A phenylalanine on a strand of the target, a translation elongation factor EFTu-like domain-containing protein, lies against two of this nanobody's binding loops, CDR1 and CDR2. The structures and binding effects described here are all computed, not measured, and may be mistaken.

The target sequence is: MAEEQEGQQIGVVSNFFDHVSVAAVKLEGDLKVGDTVRFVGGETDFEQKIESMQIQHDKVEEAKAGDEIGVKVSDKVRKGYKVYKVE

The starting nanobody is: EVQLVESGGGLVQPGRSLTLSCAASGFTSGIRAATWYRQAPGKQRELVAFIAYEYTAYADSVKGRFTISRDNAKNSIYLQMNSLRPEDTALYYCAAIPFRSRGDDDNREYWGQGTQVTVSS

Predicted starting complex, target first:
Amino acid sequence: MAEEQEGQQIGVVSNFFDHVSVAAVKLEGDLKVGDTVRFVGGETDFEQKIESMQIQHDKVEEAKAGDEIGVKVSDKVRKGYKVYKVE
Amino acid sequence: EVQLVESGGGLVQPGRSLTLSCAASGFTSGIRAATWYRQAPGKQRELVAFIAYEYTAYADSVKGRFTISRDNAKNSIYLQMNSLRPEDTALYYCAAIPFRSRGDDDNREYWGQGTQVTVSS
């Protein structure tokens, strides 16, 4: 049964810095501060509102496909986990 | 060529301050994450401070006394060490991971050779 509402996949986790709980995410779609995303991989599946994100050294309010962002996450993720935009 | 070079170590009295620098040449897209480690004689290497993007973390033993920072224009990482104690005596190492600027999937961490800090009363 495919009952999951995954939304549009907008990225993949490219790294995780566990000392600060920050995920690096390579974007494949658009994302704005205030959007909610879902991280999915292994047994991990959680949603999180994006309250701040960075491209390289700068805080940004929006990011697009091709950007790599840094975001603080509420649970552990790993490289390769998929990121979906939730309505 | 990727190279990390630490500097700023030395001999200081307890209670004084030092600033360590780590110059990251070859990081053409900048520094994504960096760590200061230290190793005292006869002890295991321990994490002192960590920075990734705008977020920092510290070992409990240095929290409130040490501050890690990054100067993106100079591709450099700093460790401000205040209220130094003899227990802070160690060889301090910088390690860093660059931003990727192409389809390269390399999350490789690069290491410096260390700079000695000696706090002597």

Numbering runs sequentially along each chain, without an antibody scheme, making that phenylalanine Phe17. Each design makes substitutions in the incumbent, the best nanobody so far.

The first design changes Ser29 to Tyr in CDR1 and Thr56 to Ile in CDR2. The Ser29 backbone hydrogen-bonds to target Gln56, while Thr56 grazes target Val20. Following these substitutions, the target is predicted to be bound about as well as by the incumbent, which stays. Both new residues only brush those partners, and a new hydrogen bond from binder Arg70 to target His57 may offset the lost one.

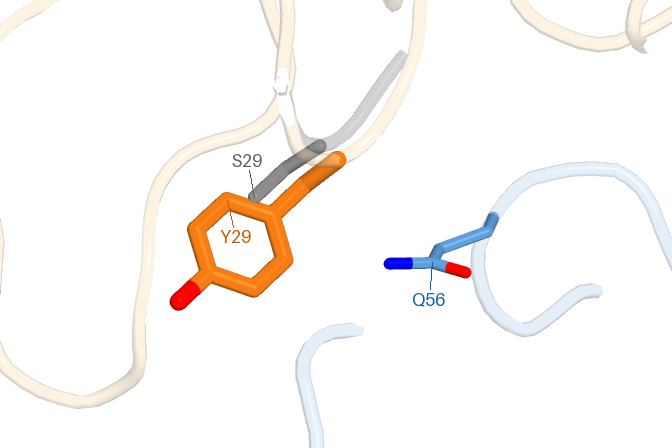
Ser29 to Tyr beside target Gln56, with the old side chain gray, the new one orange and the target blue. Dashes in these pictures mark polar contacts in a single prediction; the text counts only contacts that most of the models share.

Next, Ile31 to Val in CDR1 accompanies Tyr53 to Gly in CDR2. Ile31 hardly reaches target His57, but Tyr53 lies against target Phe17, Val22, Ala24, Gln54, Ile69 and Gly70 and hydrogen-bonds to Glu68. If we introduce both, we see far looser predicted binding. No reliable pose emerges, plausibly because glycine leaves a largely hydrophobic patch unfilled.

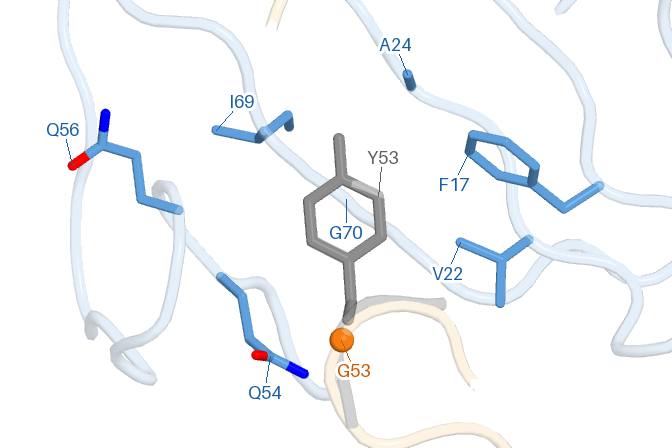
Tyr53 to Gly, laid onto the earlier pose, among target Phe17, Val22, Ala24 and Ile69.

Another design changes Ala52 to Leu in CDR2 and Asn107 to Thr in CDR3. Ala52 touches target Phe17, and Asn107 hydrogen-bonds to target Asn15 and the Ser14 backbone. This binder is expected to bind about as strongly as before and is not kept. Leucine adds target Val20 and Val22 while threonine loses both bonds, so gain and loss may cancel.

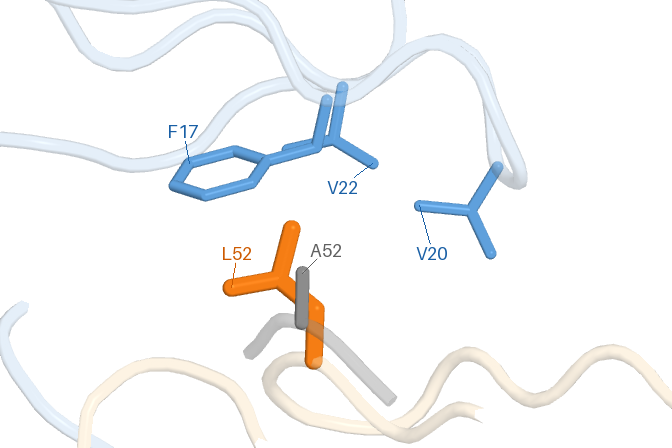
Ala52 to Leu with target Phe17, Val20 and Val22.

In CDR1, Gly30 skims target His57 and Ala33 rests on target Phe17. Consider Gly30 to Gln with Ala33 to Tyr, which tends to worsen predicted binding. The complex cannot be placed with confidence, so crowding near Phe17 is only a guess.

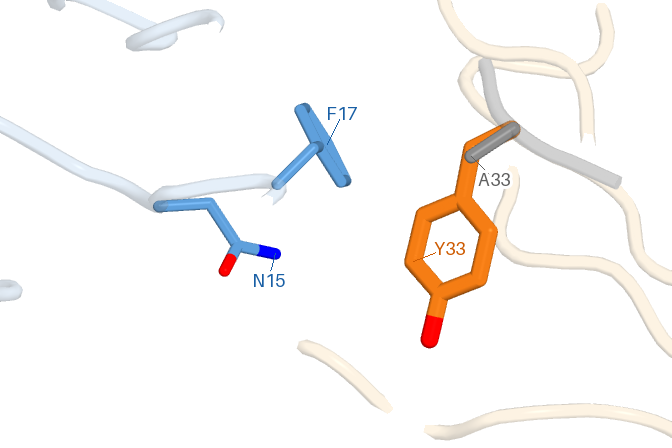
Ala33 to Tyr with target Asn15 and Phe17.

Ala33 to Phe with Tyr53 to Met alters that same Phe17 contact and the ring covering target Val22 and Ala24. Following these substitutions, the target is predicted to be bound far worse than by the incumbent. Again no dependable pose appears. Bulk at position 33, a flexible chain replacing a flat ring at 53, or both could be responsible.

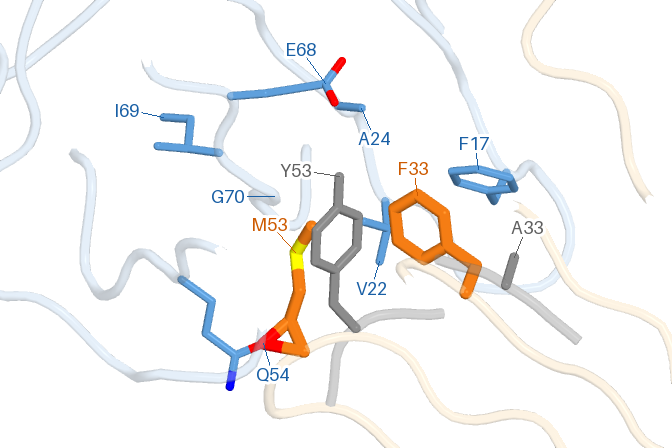
Tyr53 to Met and Ala33 to Phe with target Phe17, Val22, Ala24 and Glu68.

Phe50 to Ser removes a CDR2 ring that touches target Phe17, His19 and Val20. If we introduce it alone, computed binding holds steady and the incumbent stays. Serine retains only His19, but binder Ile97 now meets Phe17, perhaps compensating.

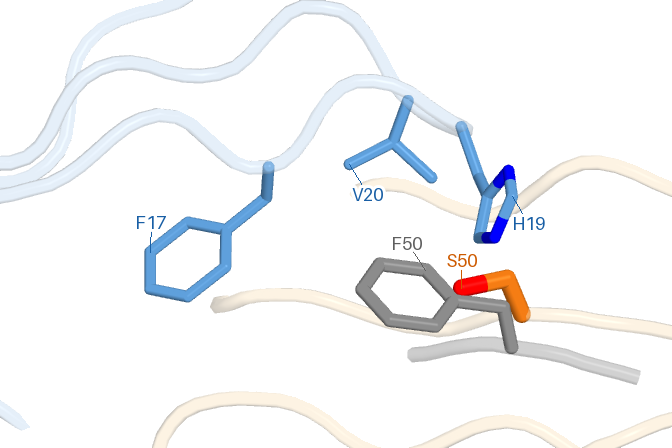
Phe50 to Ser with target Phe17, His19 and Val20.

Phe50 to Ser returns alongside Tyr53 to Phe, which removes the hydroxyl that bonds to target Glu68. Following both, the nanobody is predicted to bind more strongly and becomes the incumbent. Phe53 keeps the ring's packing partners and adds target Gln56. The ring may settle differently beside a smaller residue 50, though the gain belongs to the pair.

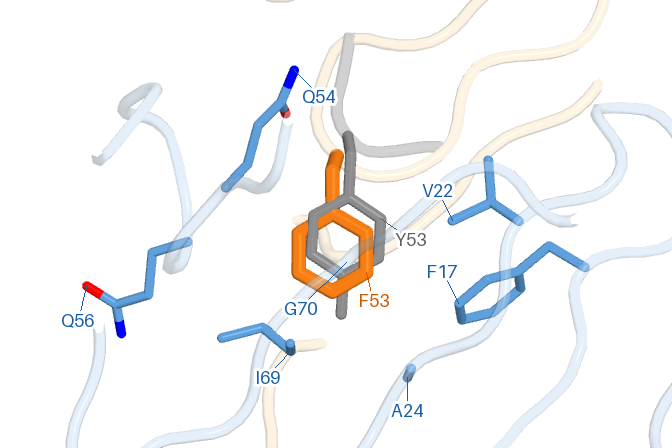
Tyr53 to Phe with target Phe17, Val22, Ala24, Gln56 and Ile69.

In CDR3, Ile97 grazes target Asn15 and Phe17, while Asn107 bonds to target Ser14 and Asn15. Consider Ile97 to Leu with Asn107 to His, which tends to worsen modelled binding. Leucine settles against Phe17, and histidine trades the asparagine's partners for target Lys79. The lost bonds may matter, as may repulsion from binder Arg100, now near that lysine.

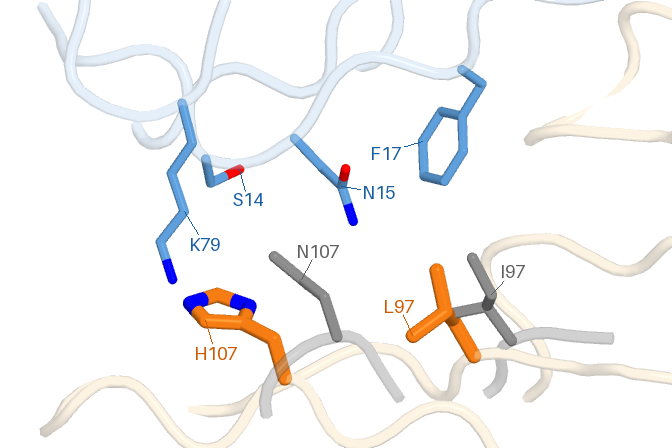
Asn107 to His and Ile97 to Leu with target Ser14, Asn15, Phe17 and Lys79.

The next design changes Ser29 to Lys and, in CDR3, Asp105 to Trp. Ser29 now only brushes target Gln56, while Asp105 holds target Lys79 by a salt bridge and a backbone hydrogen bond. The target is predicted to be bound better than by the incumbent, and both substitutions carry forward. The Lys29 backbone bonds to Gln56. Trp105 keeps its backbone bond and spreads over target Val12, Ser14, Lys26 and Lys79, while the backbones of binder Arg102 and Asp104 bond to Lys26. A broad ring probably suits the valine and the lysines' hydrocarbon stems.

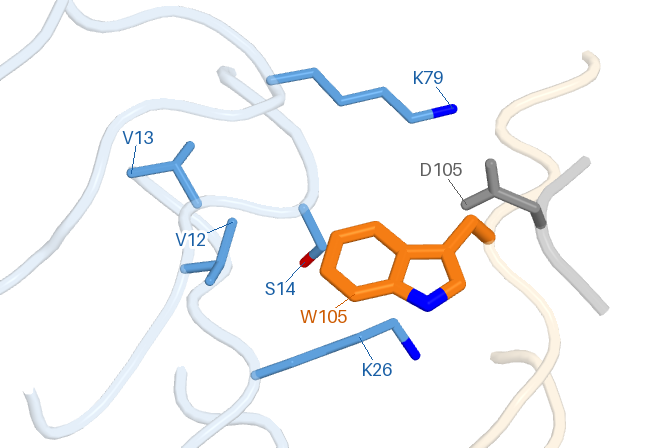
Asp105 to Trp with target Val12, Ser14, Lys26 and Lys79.

Ile97 to Gln replaces a side chain that by now rests on target Phe17. If we introduce it, we see tighter predicted binding, and this design becomes the incumbent. Glutamine still touches Phe17, and its new hydrogen bond to target Asn15 likely explains the gain.

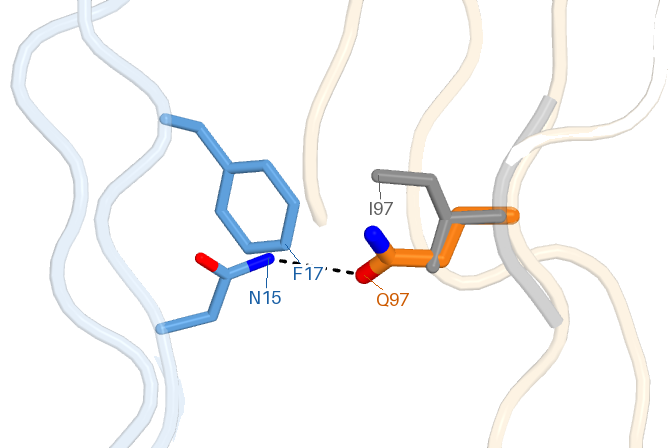
Ile97 to Gln with target Asn15 and Phe17.

Ser50 to Phe and Trp105 to Asp restore two starting residues. Ser50 scarcely meets target His19 and Val20, whereas Trp105 covers the patch around target Val12. Following this pair, the nanobody is expected to bind more weakly. Phe50 regains its packing and Asp105 its salt bridge, but the tryptophan's wider coverage goes, as does the bond from binder Arg102 to target Lys26. Since changing position 50 alone was neutral earlier, position 105 is the likelier cause.

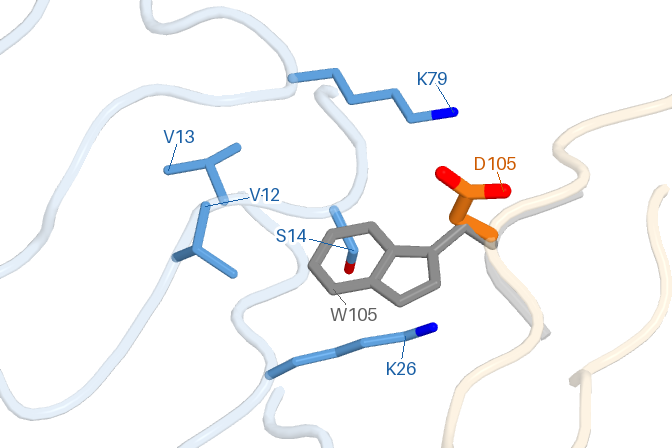
Trp105 to Asp with target Val12, Ser14, Lys26 and Lys79.

Arg32 in CDR1 touches target Phe17, bonds to Ser14 and forms a salt bridge with Glu68, while Tyr55 in CDR2 leans on target Val22 and Lys72. Consider Arg32 to Tyr with Tyr55 to Trp, which greatly worsens predicted binding. Tyr32 keeps Phe17 and hydrogen-bonds to Glu68, and Trp55 adds target Gln54, Gly70 and Val71. The lost charge pair may outweigh the added contact, or the larger ring may disturb the fit.

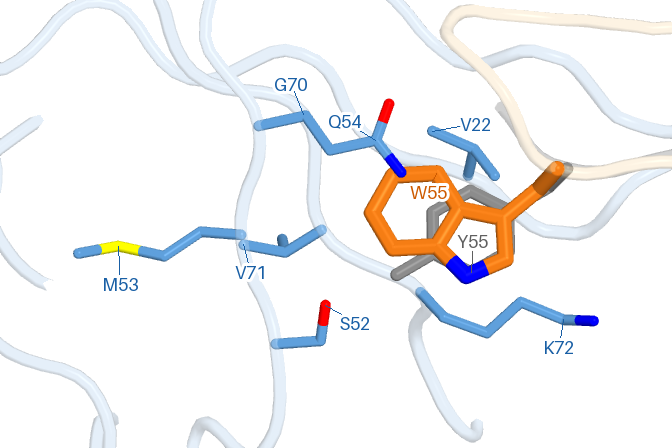
Tyr55 to Trp with target Val22, Gln54, Gly70, Val71 and Lys72.

Asp104 to Thr and Asn107 to Leu replace CDR3 residues that hydrogen-bond to target Lys26 and Ser14, respectively. Following these substitutions, the target is predicted to be bound far worse than by the incumbent. Thr104 has no stable partner, and Leu107 merely touches target Asn15. Binder Arg102 and Trp105 also lose contacts, suggesting that the surrounding loop loosens.

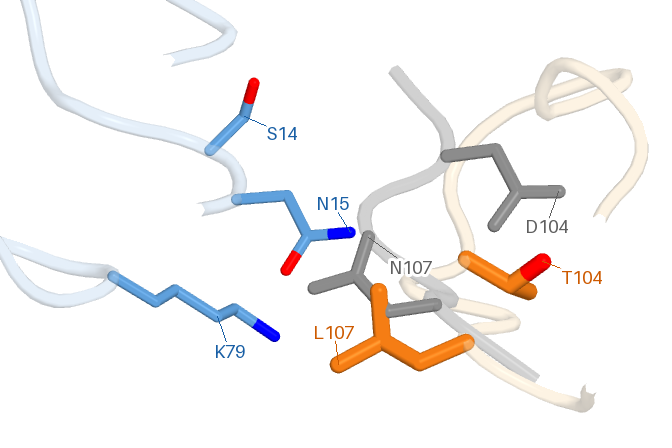
Asn107 to Leu and Asp104 to Thr with target Ser14, Asn15 and Lys79.

Asp104 to Tyr with Trp105 to Ser changes the residue bonded to target Lys26 and the ring spanning target Val12 and Lys79. If we introduce both, we see looser computed binding. Tyr104 reaches target Ser14, but Ser105 only skims Lys79, so a neighbouring ring apparently cannot stand in for the tryptophan.

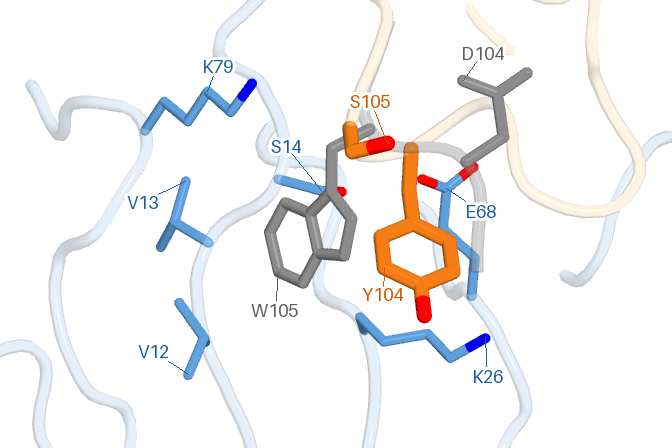
Trp105 to Ser and Asp104 to Tyr with target Val12, Ser14, Lys26 and Lys79.

Ala33 to Leu enlarges a side chain resting on target Phe17. Following this substitution, the nanobody is predicted to bind more weakly. Leucine still touches Phe17, and binder Phe53 joins it, but binder Gln97 loses that contact. Limited room would explain this and fit the earlier designs with aromatic residues at position 33.

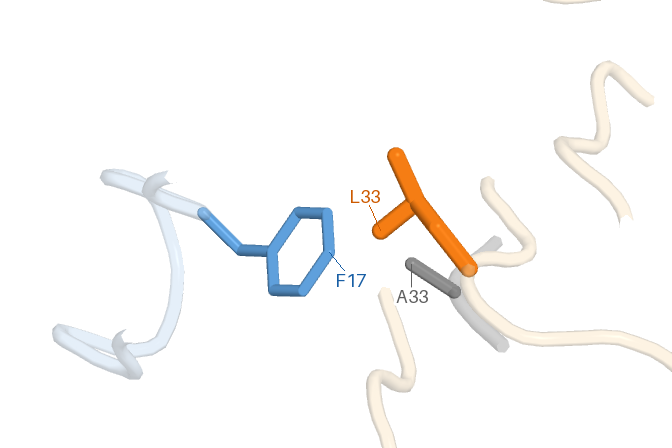
Ala33 to Leu with target Phe17.

Binder Phe53 lies against target Val22, Ala24, Gln54, Gln56, Ile69 and Gly70. Consider Phe53 to Tyr, which tends to leave predicted binding alone, so the incumbent stays. Tyrosine keeps those partners and bonds to target Glu68, while binder Arg32 loses its bond to target Ser14. The ring seems to matter more than the hydroxyl, leaving the earlier gain from Ser50 with Phe53 without a clear explanation.

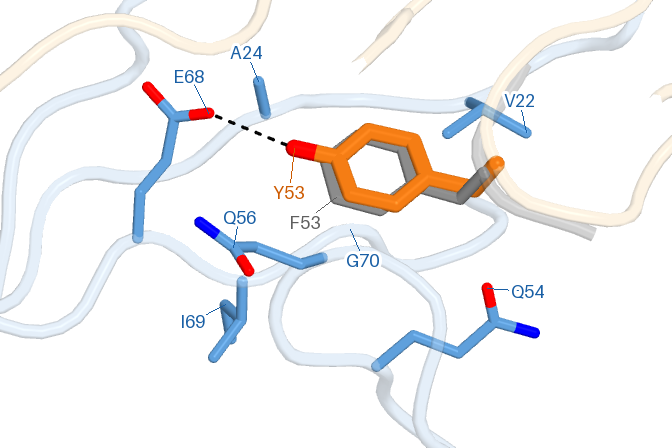
Phe53 to Tyr with target Val22, Ala24, Gln54, Glu68 and Ile69.

The best design overall carries Ser29 to Lys, Phe50 to Ser, Tyr53 to Phe, Ile97 to Gln and Asp105 to Trp. It is predicted to bind far better than the start, with a confidently modelled interface.

Its sequence is: EVQLVESGGGLVQPGRSLTLSCAASGFTKGIRAATWYRQAPGKQRELVASIAFEYTAYADSVKGRFTISRDNAKNSIYLQMNSLRPEDTALYYCAAQPFRSRGDWDNREYWGQGTQVTVSS

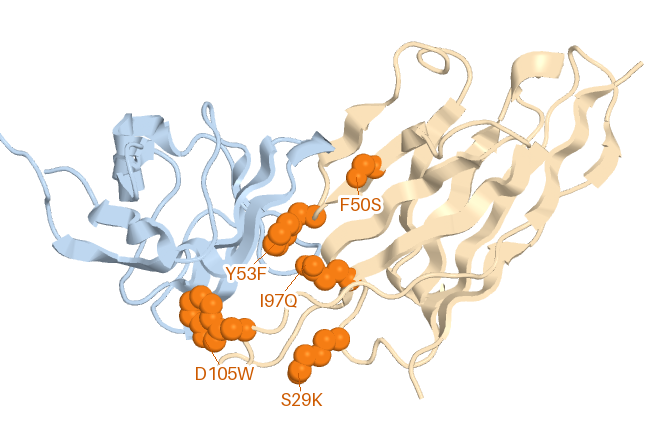
The final complex, with the target pale blue, the binder pale orange and the substituted side chains as orange spheres.

Against this target, the predictions favor an aromatic ring, Phe or Tyr, at binder position 53 over target Val22, Ala24 and Ile69, and tryptophan at 105 across target Val12, Lys26 and Lys79. Around target Phe17 they favor a small Ala33 and a Gln97 that also bonds to target Asn15. On evidence from paired substitutions, they support keeping Arg32 opposite target Glu68, Tyr55 against target Val22, and the hydrogen bonds of binder Asp104 and Asn107, while binder positions 29 and 50 look more forgiving. They argue against adding bulk at 33, removing the rings at 53 or 105, and trading well-placed polar contacts for extra packing.